# A nanobody against a CUB domain

The surface this nanobody covers belongs to a CUB domain-containing protein from Caenorhabditis japonica. It consists of strands and adjoining loops, where aliphatic and aromatic side chains lie beside backbone groups available for hydrogen bonding.

Target sequence: MPVISQSGSNGTMVSPNYPSEYDSYDEQVYQISVALGMQVNMTIDDFTTEVDADYLNIYNSTLQSNSTLVATLSGAFVAPFNYISPSNHMSLKFVSDGSLQYKGWHMYWSIC

Starting binder: QVQLVESGGGSVQAGGSLRLSCAASGSISSFKVVGWFRQAPGKEREGVAALLRLLGLTYYANSVKGRFTVSLDNAKNTVYLQMNSLKPEDTALYYCAASERAVSGLLPRGRYDYWGQGTQVTVSA

Computed backbone of the complex, before any changes:
Amino acid sequence: MPVISQSGSNGTMVSPNYPSEYDSYDEQVYQISVALGMQVNMTIDDFTTEVDADYLNIYNSTLQSNSTLVATLSGAFVAPFNYISPSNHMSLKFVSDGSLQYKGWHMYWSIC
Amino acid sequence: QVQLVESGGGSVQAGGSLRLSCAASGSISSFKVVGWFRQAPGKEREGVAALLRLLGLTYYANSVKGRFTVSLDNAKNTVYLQMNSLKPEDTALYYCAASERAVSGLLPRGRYDYWGQGTQVTVSA
Repeated sequence: MPVISQSGSNGTMVSPNYPSEYDSYDEQVYQISVALGMQVNMTIDDFTTEVDADYLNIYNSTLQSNSTLVATLSGAFVAPFNYISPSNHMSLKFVSDGSLQYKGWHMYWSIC
Repeated sequence: QVQLVESGGGSVQAGGSLRLSCAASGSISSFKVVGWFRQAPGKEREGVAALLRLLGLTYYANSVKGRFTVSLDNAKNTVYLQMNSLKPEDTALYYCAASERAVSGLLPRGRYDYWGQGTQVTVSA
């Protein structure tokens, strides 16, 4: 699947098919790049995936490595949560396996 | 290398409160999750609470939800476990642990890379 890239001052990103269920064996990369000197504040306000099977990896860089990894998320989250990247970049990678699909996730972001 | 030192254990009567501290030092940038575990005599070590450090997300075992709160003081590199409404069944040796894996939820003990020495909590009836 092609990388979903966003820039500017704000935006939204969702799992494939959201709010319908994502597919089996989904693999989708998302990137946010904003003006140098700005930071990205992302908020996930809806999240339901198969626990320990279907993951959203969040990175504080367009480089996806252990050193830039912020979190690997699965399961269900009720309350929204946010993260402010220390830089003007973020990326996310969503990966699902061959079983149980859920509605996935919804995220919005803004510069700060 | 991350080093973890627990403190704050002690004896308290049922209904009382204690706050455990887990001071982290060394290569703290490498740990992503801090967990609290406890082990009562004759039982297996069980996860009690976890904090996903960079997101501030917290997770609790059902037996302690609403009574225990985990929090972080970034300036001191210290994680706290506030334990309120303590019960005799909370009596155990409490450990903090740290993981380089940034995975949500209560992780099994095998996923933790660094462990403290433990601090005893005793709750009398």

At the outset, the binder's CDR2 lays L54, L55 and L57 over target V70, A71, L73, F77, F81 and Y83. In CDR3, binder A102 and S104 pair with the backbone of target T72, while K32 in CDR1 bonds to the target backbone at N66 and L69.

Every structure and effect described here is computed, not measured. Numbering is sequential along each chain and follows no antibody scheme. All mutations are in the binder, and each step starts from the parent, the best design so far.

## 1. Positions 59, 102, 103 and 104

For Y to I at position 59, A to L at 102, V to Q at 103 and S to L at 104, the model expects binding to fall sharply. In the parent, A102 rests on target L69 and A71, and S104 on target L73. The variant cannot be placed reliably. Larger side chains may disturb the pairing with target T72, but no single mutation can be blamed.

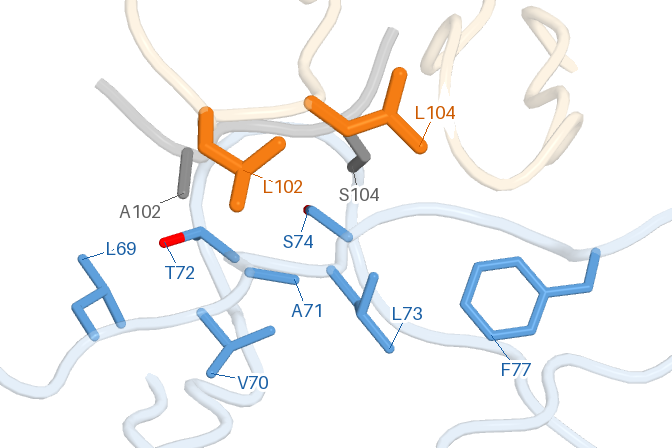
S to L at 104 and A to L at 102, with old side chains gray, new ones orange and target residues, including L69 to S74, blue. These views use one predicted model apiece and draw its polar contacts as dashes; the text goes by what most predictions agree on, which may be fewer bonds.

## 2. Positions 54, 55, 59 and 102

L to Y at position 54, L to V at 55, Y to L at 59 and A to S at 102: predicted binding is far below the parent's. Binder L55 originally reaches across the hydrophobic patch, including target L73, F81 and Y83. Valine may be too short to do the same, though the variant yields no dependable structure to check.

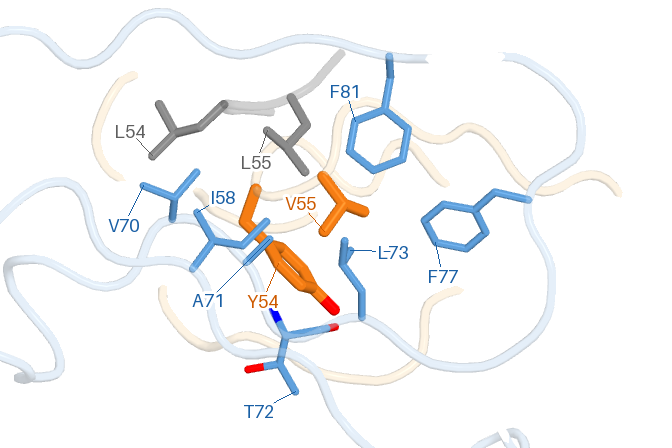
L to V at 55 and L to Y at 54, laid onto the parent's pose near target V70, L73 and F81.

## 3. Positions 52, 55, 102 and 104

The variant with L to M at position 52, L to W at 55, A to I at 102 and S to Y at 104 is predicted to bind much less strongly than the parent. Binder L55, A102 and S104 already lie against the target, and all grow larger. Crowding is a plausible cause, but the new arrangement is uncertain.

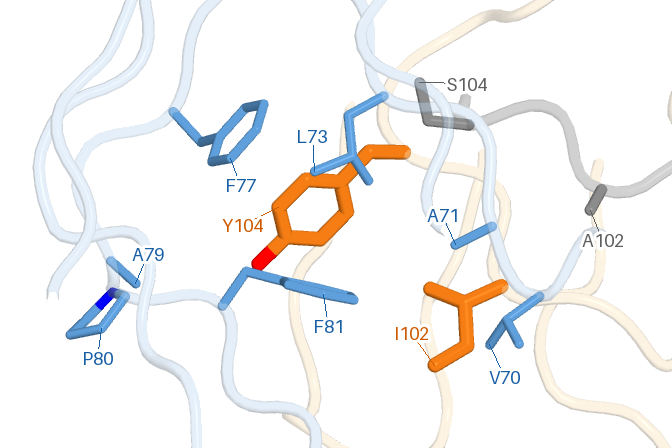
S to Y at 104 and A to I at 102, with target A71, L73, F77 and F81.

## 4. Position 103

For V to L at position 103, the model expects binding to rise. Either side chain only grazes target T72, so the benefit appears indirect. Binder L57 gains contact with target L73, while binder Y59 settles on target F77 and bonds to the backbone of S74. Binder A102 loses its backbone bond to target T72. This variant becomes the parent.

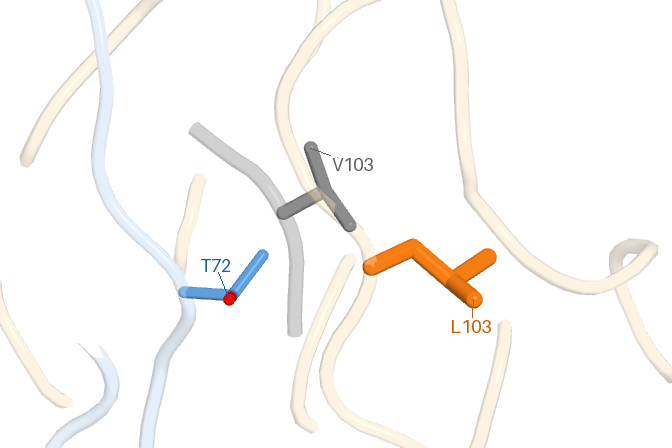
V to L at 103 beside target T72.

## 5. Positions 32, 102, 104 and 107

K to T at position 32, A to F at 102, S to H at 104 and L to S at 107: predicted binding is sharply down. In the parent, K32 bonds to the backbone of target L69, A102 meets target L69 and A71, and S104 lies against target Y55 and T72. Rings at 102 and 104 may not fit, although the variant's contacts remain unresolved.

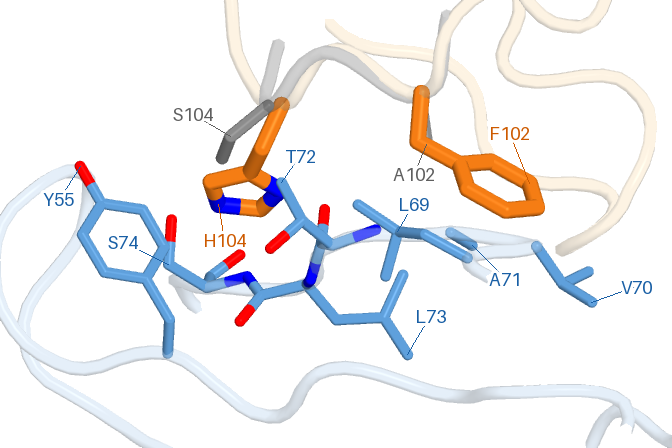
S to H at 104 and A to F at 102, overlaid on the parent's pose near target Y55, L69 and T72.

## 6. Positions 52, 57, 59 and 102

With L to V at position 52, L to M at 57, Y to H at 59 and A to V at 102, the variant is expected to bind far less strongly than the parent. No convincing complex emerges. The packing of binder L57 on target L73, F77 and F81 is at stake, as is the hold of binder Y59 on target S74 and F77, but the effects cannot be separated.

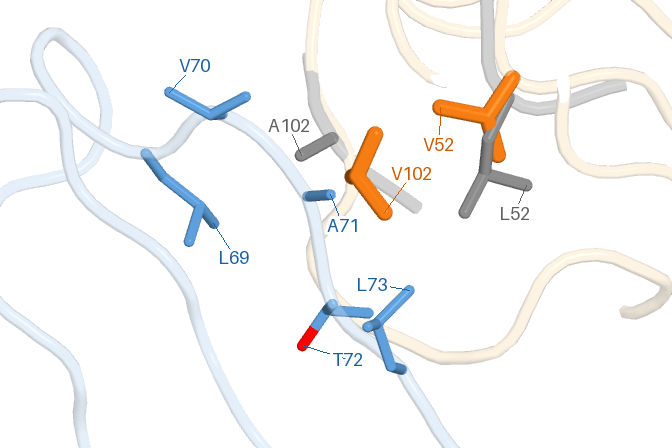
A to V at 102 and L to V at 52, placed on the parent's pose beside target L69 to L73.

## 7. Positions 54, 57, 109 and 111

For L to E at position 54, L to A at 57, R to S at 109 and R to E at 111, the model expects a steep fall in binding. Binder L54 rests on target V70 in the parent, while neither arginine makes a lasting contact. The variant has no reliable placement. A carboxylate beside a hydrophobic patch could be costly, as could added negative charge facing an acidic target.

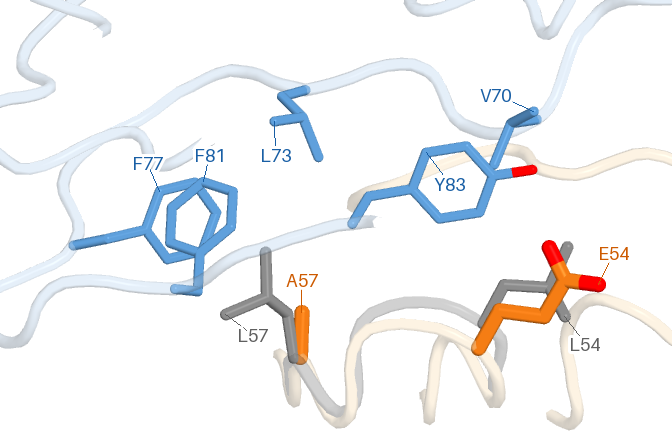
L to A at 57 and L to E at 54, laid onto the parent's pose near target V70, F77, F81 and Y83.

## 8. Position 105

G to S at position 105: predicted binding is down against the parent. The serine gains a hydrogen bond to target D52, and binder A102 and S104 regain backbone pairing with target T72. However, S104 gives up its packing on target Y55 and T72 and its bond to S74. The rearrangement seems to cost more than the new bonds return, and the parent keeps glycine.

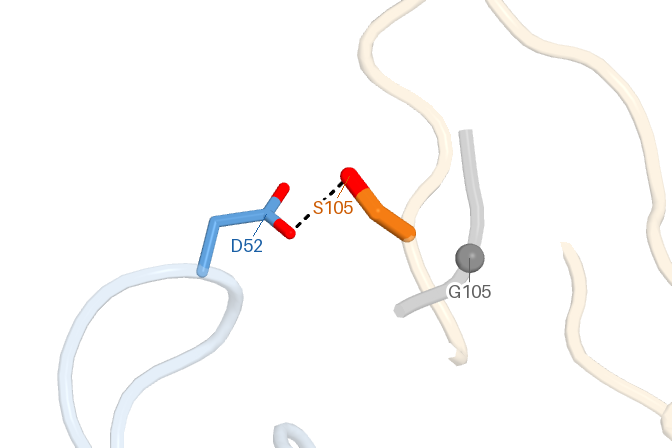
G to S at 105 beside target D52.

## 9. Positions 32, 55, 59 and 102

The variant carrying K to M at position 32, L to F at 55, Y to S at 59 and A to I at 102 binds much more weakly than the parent in the prediction. Its position on the target is unclear. Methionine cannot replace the lysine's hydrogen bond, serine offers target F77 little surface, and phenylalanine may fit poorly where leucine meets target A71, L73 and F81.

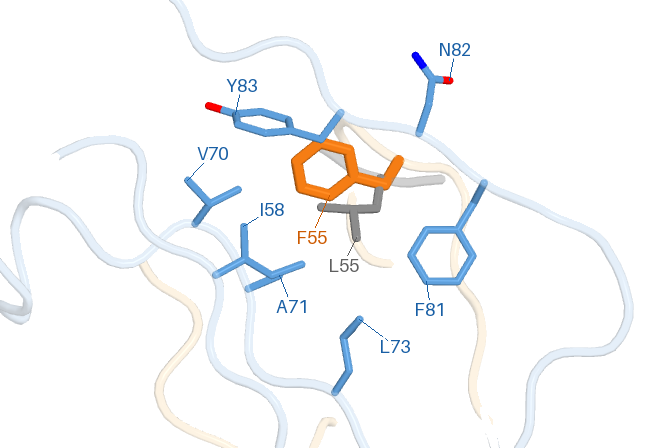
L to F at 55, overlaid on the parent's pose among target I58, A71, L73, F81 and Y83.

## 10. Positions 52, 58, 103 and 104

For L to I at position 52, T to I at 58, L to P at 103 and S to D at 104, the model expects binding to drop greatly. The parent's S104 touches target Y55 and bonds to S74. Aspartate there might be repelled by target D52, and proline might distort CDR3, but there is no trustworthy structure to confirm either idea.

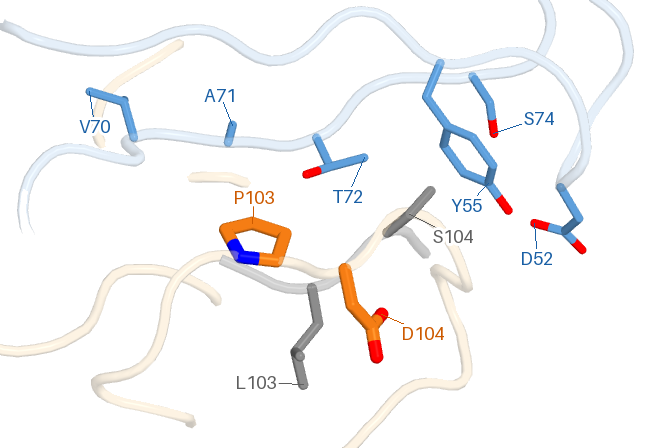
S to D at 104 and L to P at 103, with target D52, Y55, T72 and S74.

## 11. Positions 52, 54, 57 and 102

L to V at position 52, L to A at 54, L to A at 57 and A to V at 102: predicted binding is far above the parent's. Binder residue 54 moves from target V70 to Y83, A57 retains target F77 and F81, and V102 adds packing on target T72. Binder L55 now reaches target I58, binder T58 pairs with the backbone of target V78, and binder Y59 meets target G75. Hydrogen bonds from binder K32, Y59 and S104 are lost.

Smaller side chains may let CDR2 seat more closely. Three of these mutations appear in the losing variants of steps 6 and 7, so the combination seems to matter. All four pass into the new parent.

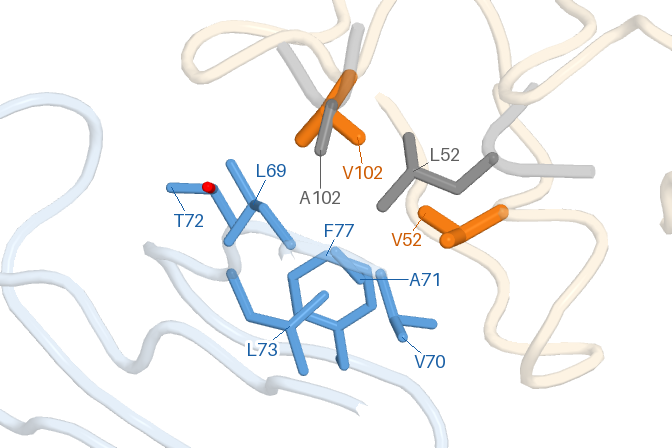
A to V at 102 and L to V at 52, with target L69, A71, T72 and F77.

## 12. Position 32

With K to N at position 32, the variant is predicted to bind far less strongly than the parent. K32 has no persistent target contact in this parent, yet the variant loses its defined placement. The contacts do not explain the result.

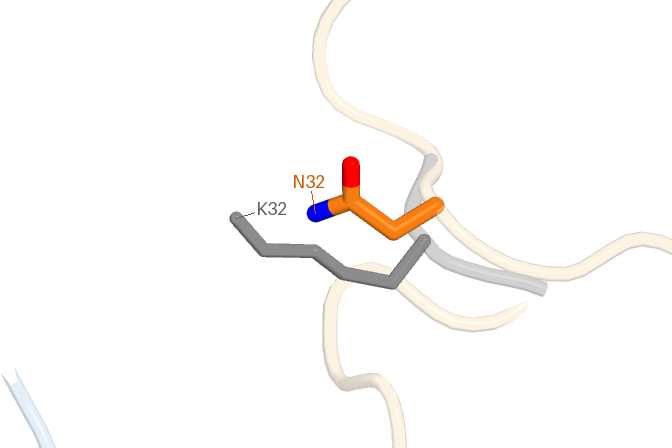
K to N at 32, laid onto the parent's pose, with no target residue near enough to draw.

## 13. Position 105

For G to K at position 105, the model expects binding to fall a long way. Binder G105 just brushes target D52, so a salt bridge is conceivable, but no credible complex results. The loop may lack room for so long a side chain.

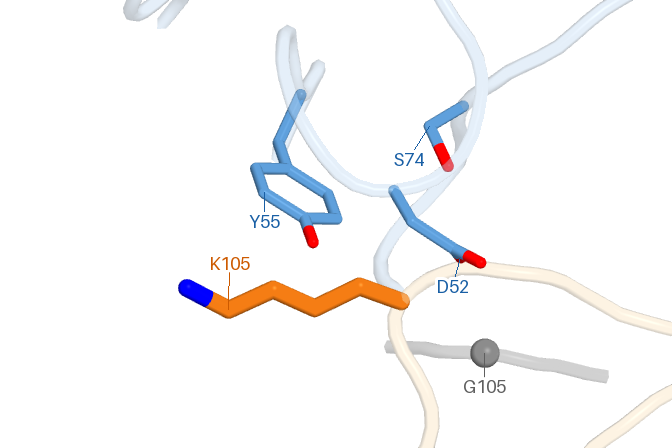
G to K at 105, placed on the parent's pose near target D52, Y55 and S74.

## 14. Positions 53, 58, 105 and 109

R to I at position 53, T to P at 58, G to S at 105 and R to K at 109: predicted binding is up on the parent. Binder S105 bonds to target D52, while P58, lacking an amide hydrogen, gives up the backbone bond to target V78. Positions 53 and 109 make no stable contact before or after. Serine alone is unfavorable in step 8, on an earlier parent, so its bond cannot simply take the credit. All four mutations carry forward.

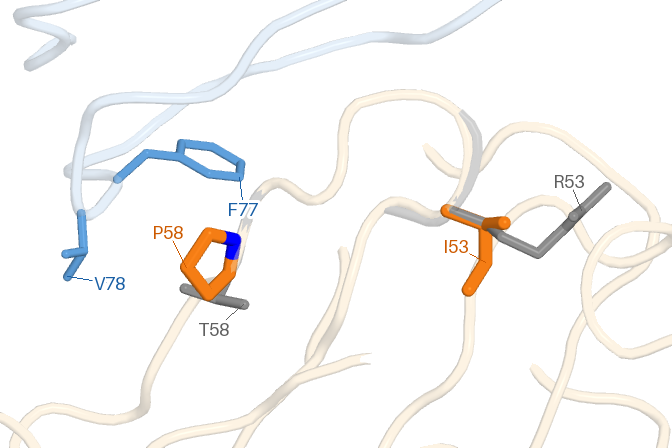
T to P at 58 and R to I at 53, with target F77 and V78.

## 15. Positions 55, 58, 59 and 103

The variant with L to Y at position 55, P to K at 58, Y to S at 59 and L to F at 103 is expected to bind much less strongly than the parent. Binder L55 originally nests among target I58, A71, L73, F81 and Y83, and binder Y59 covers target G75 to F77. The variant's geometry is uncertain, but tyrosine may overfill the first site while serine leaves the second bare.

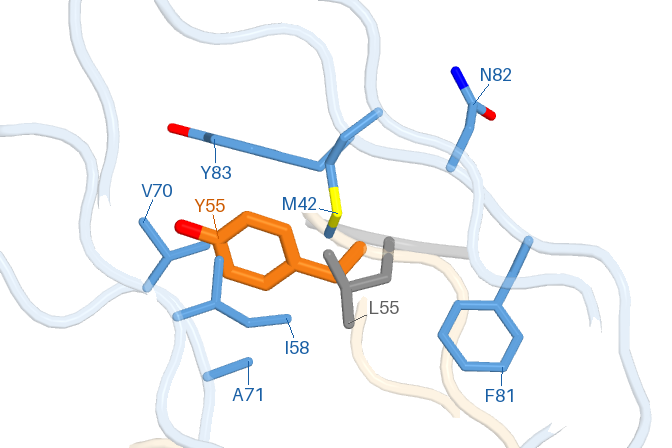
L to Y at 55, overlaid on the parent's pose among target M42, I58, F81 and Y83.

## 16. Positions 55, 56, 59 and 103

For L to W at position 55, G to L at 56, Y to M at 59 and L to Q at 103, the model expects a large fall in binding. In the parent, L55 pairs with the backbone of target N82, and G56 skims target F81. Added bulk could push this segment away, though the variant cannot be positioned well enough to tell.

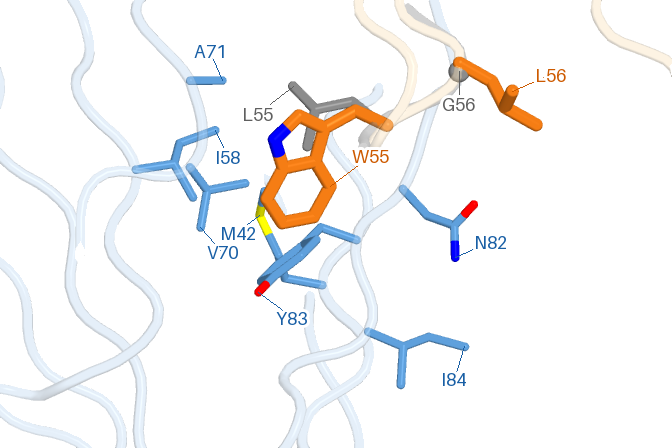
L to W at 55 and G to L at 56, laid onto the parent's pose near target I58, N82 and Y83.

## What this target wants from a binder

The best design is that of step 14, which includes the mutations of steps 4 and 11. Its modelled interface is confident, and its predicted binding is far stronger than at the start.

Final binder: QVQLVESGGGSVQAGGSLRLSCAASGSISSFKVVGWFRQAPGKEREGVAALVIALGAPYYANSVKGRFTVSLDNAKNTVYLQMNSLKPEDTALYYCAASERVLSSLLPKGRYDYWGQGTQVTVSA

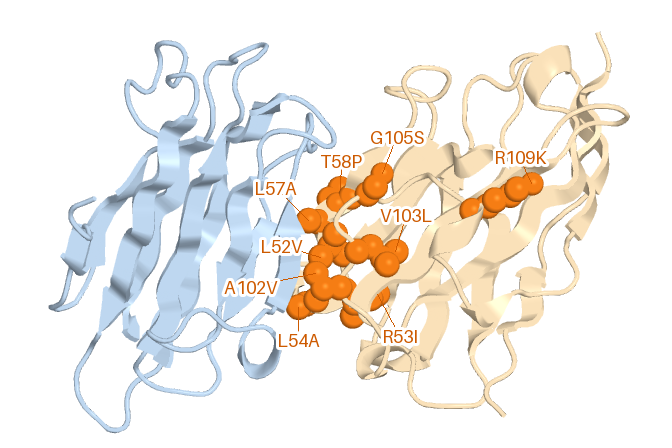
The final complex, with the target pale blue, the binder pale orange and side chains that differ from the start as orange spheres.

The predictions favor a compact, hydrophobic CDR2. Binder L55 occupies the patch formed by target I58, A71, L73, F81 and Y83, flanked by alanines at 54 and 57. Binder V52, A57, Y59 and L106 gather around target F77, and framework Y60 meets target V78. In CDR3, the favored design has valine at 102 against target L69, A71 and T72, leucine at 103, and small polar serines at 104 and 105 facing target Y55 and D52.

The predictions directly disfavor asparagine at 32 and lysine at 105. Aromatic rings at 55, side chains larger than valine at 102, bulk or charge at 104 and replacement of Y59 also accompany poor outcomes, though only alongside other mutations. Overall, close packing of modest side chains appears to count for more than extra hydrogen bonds.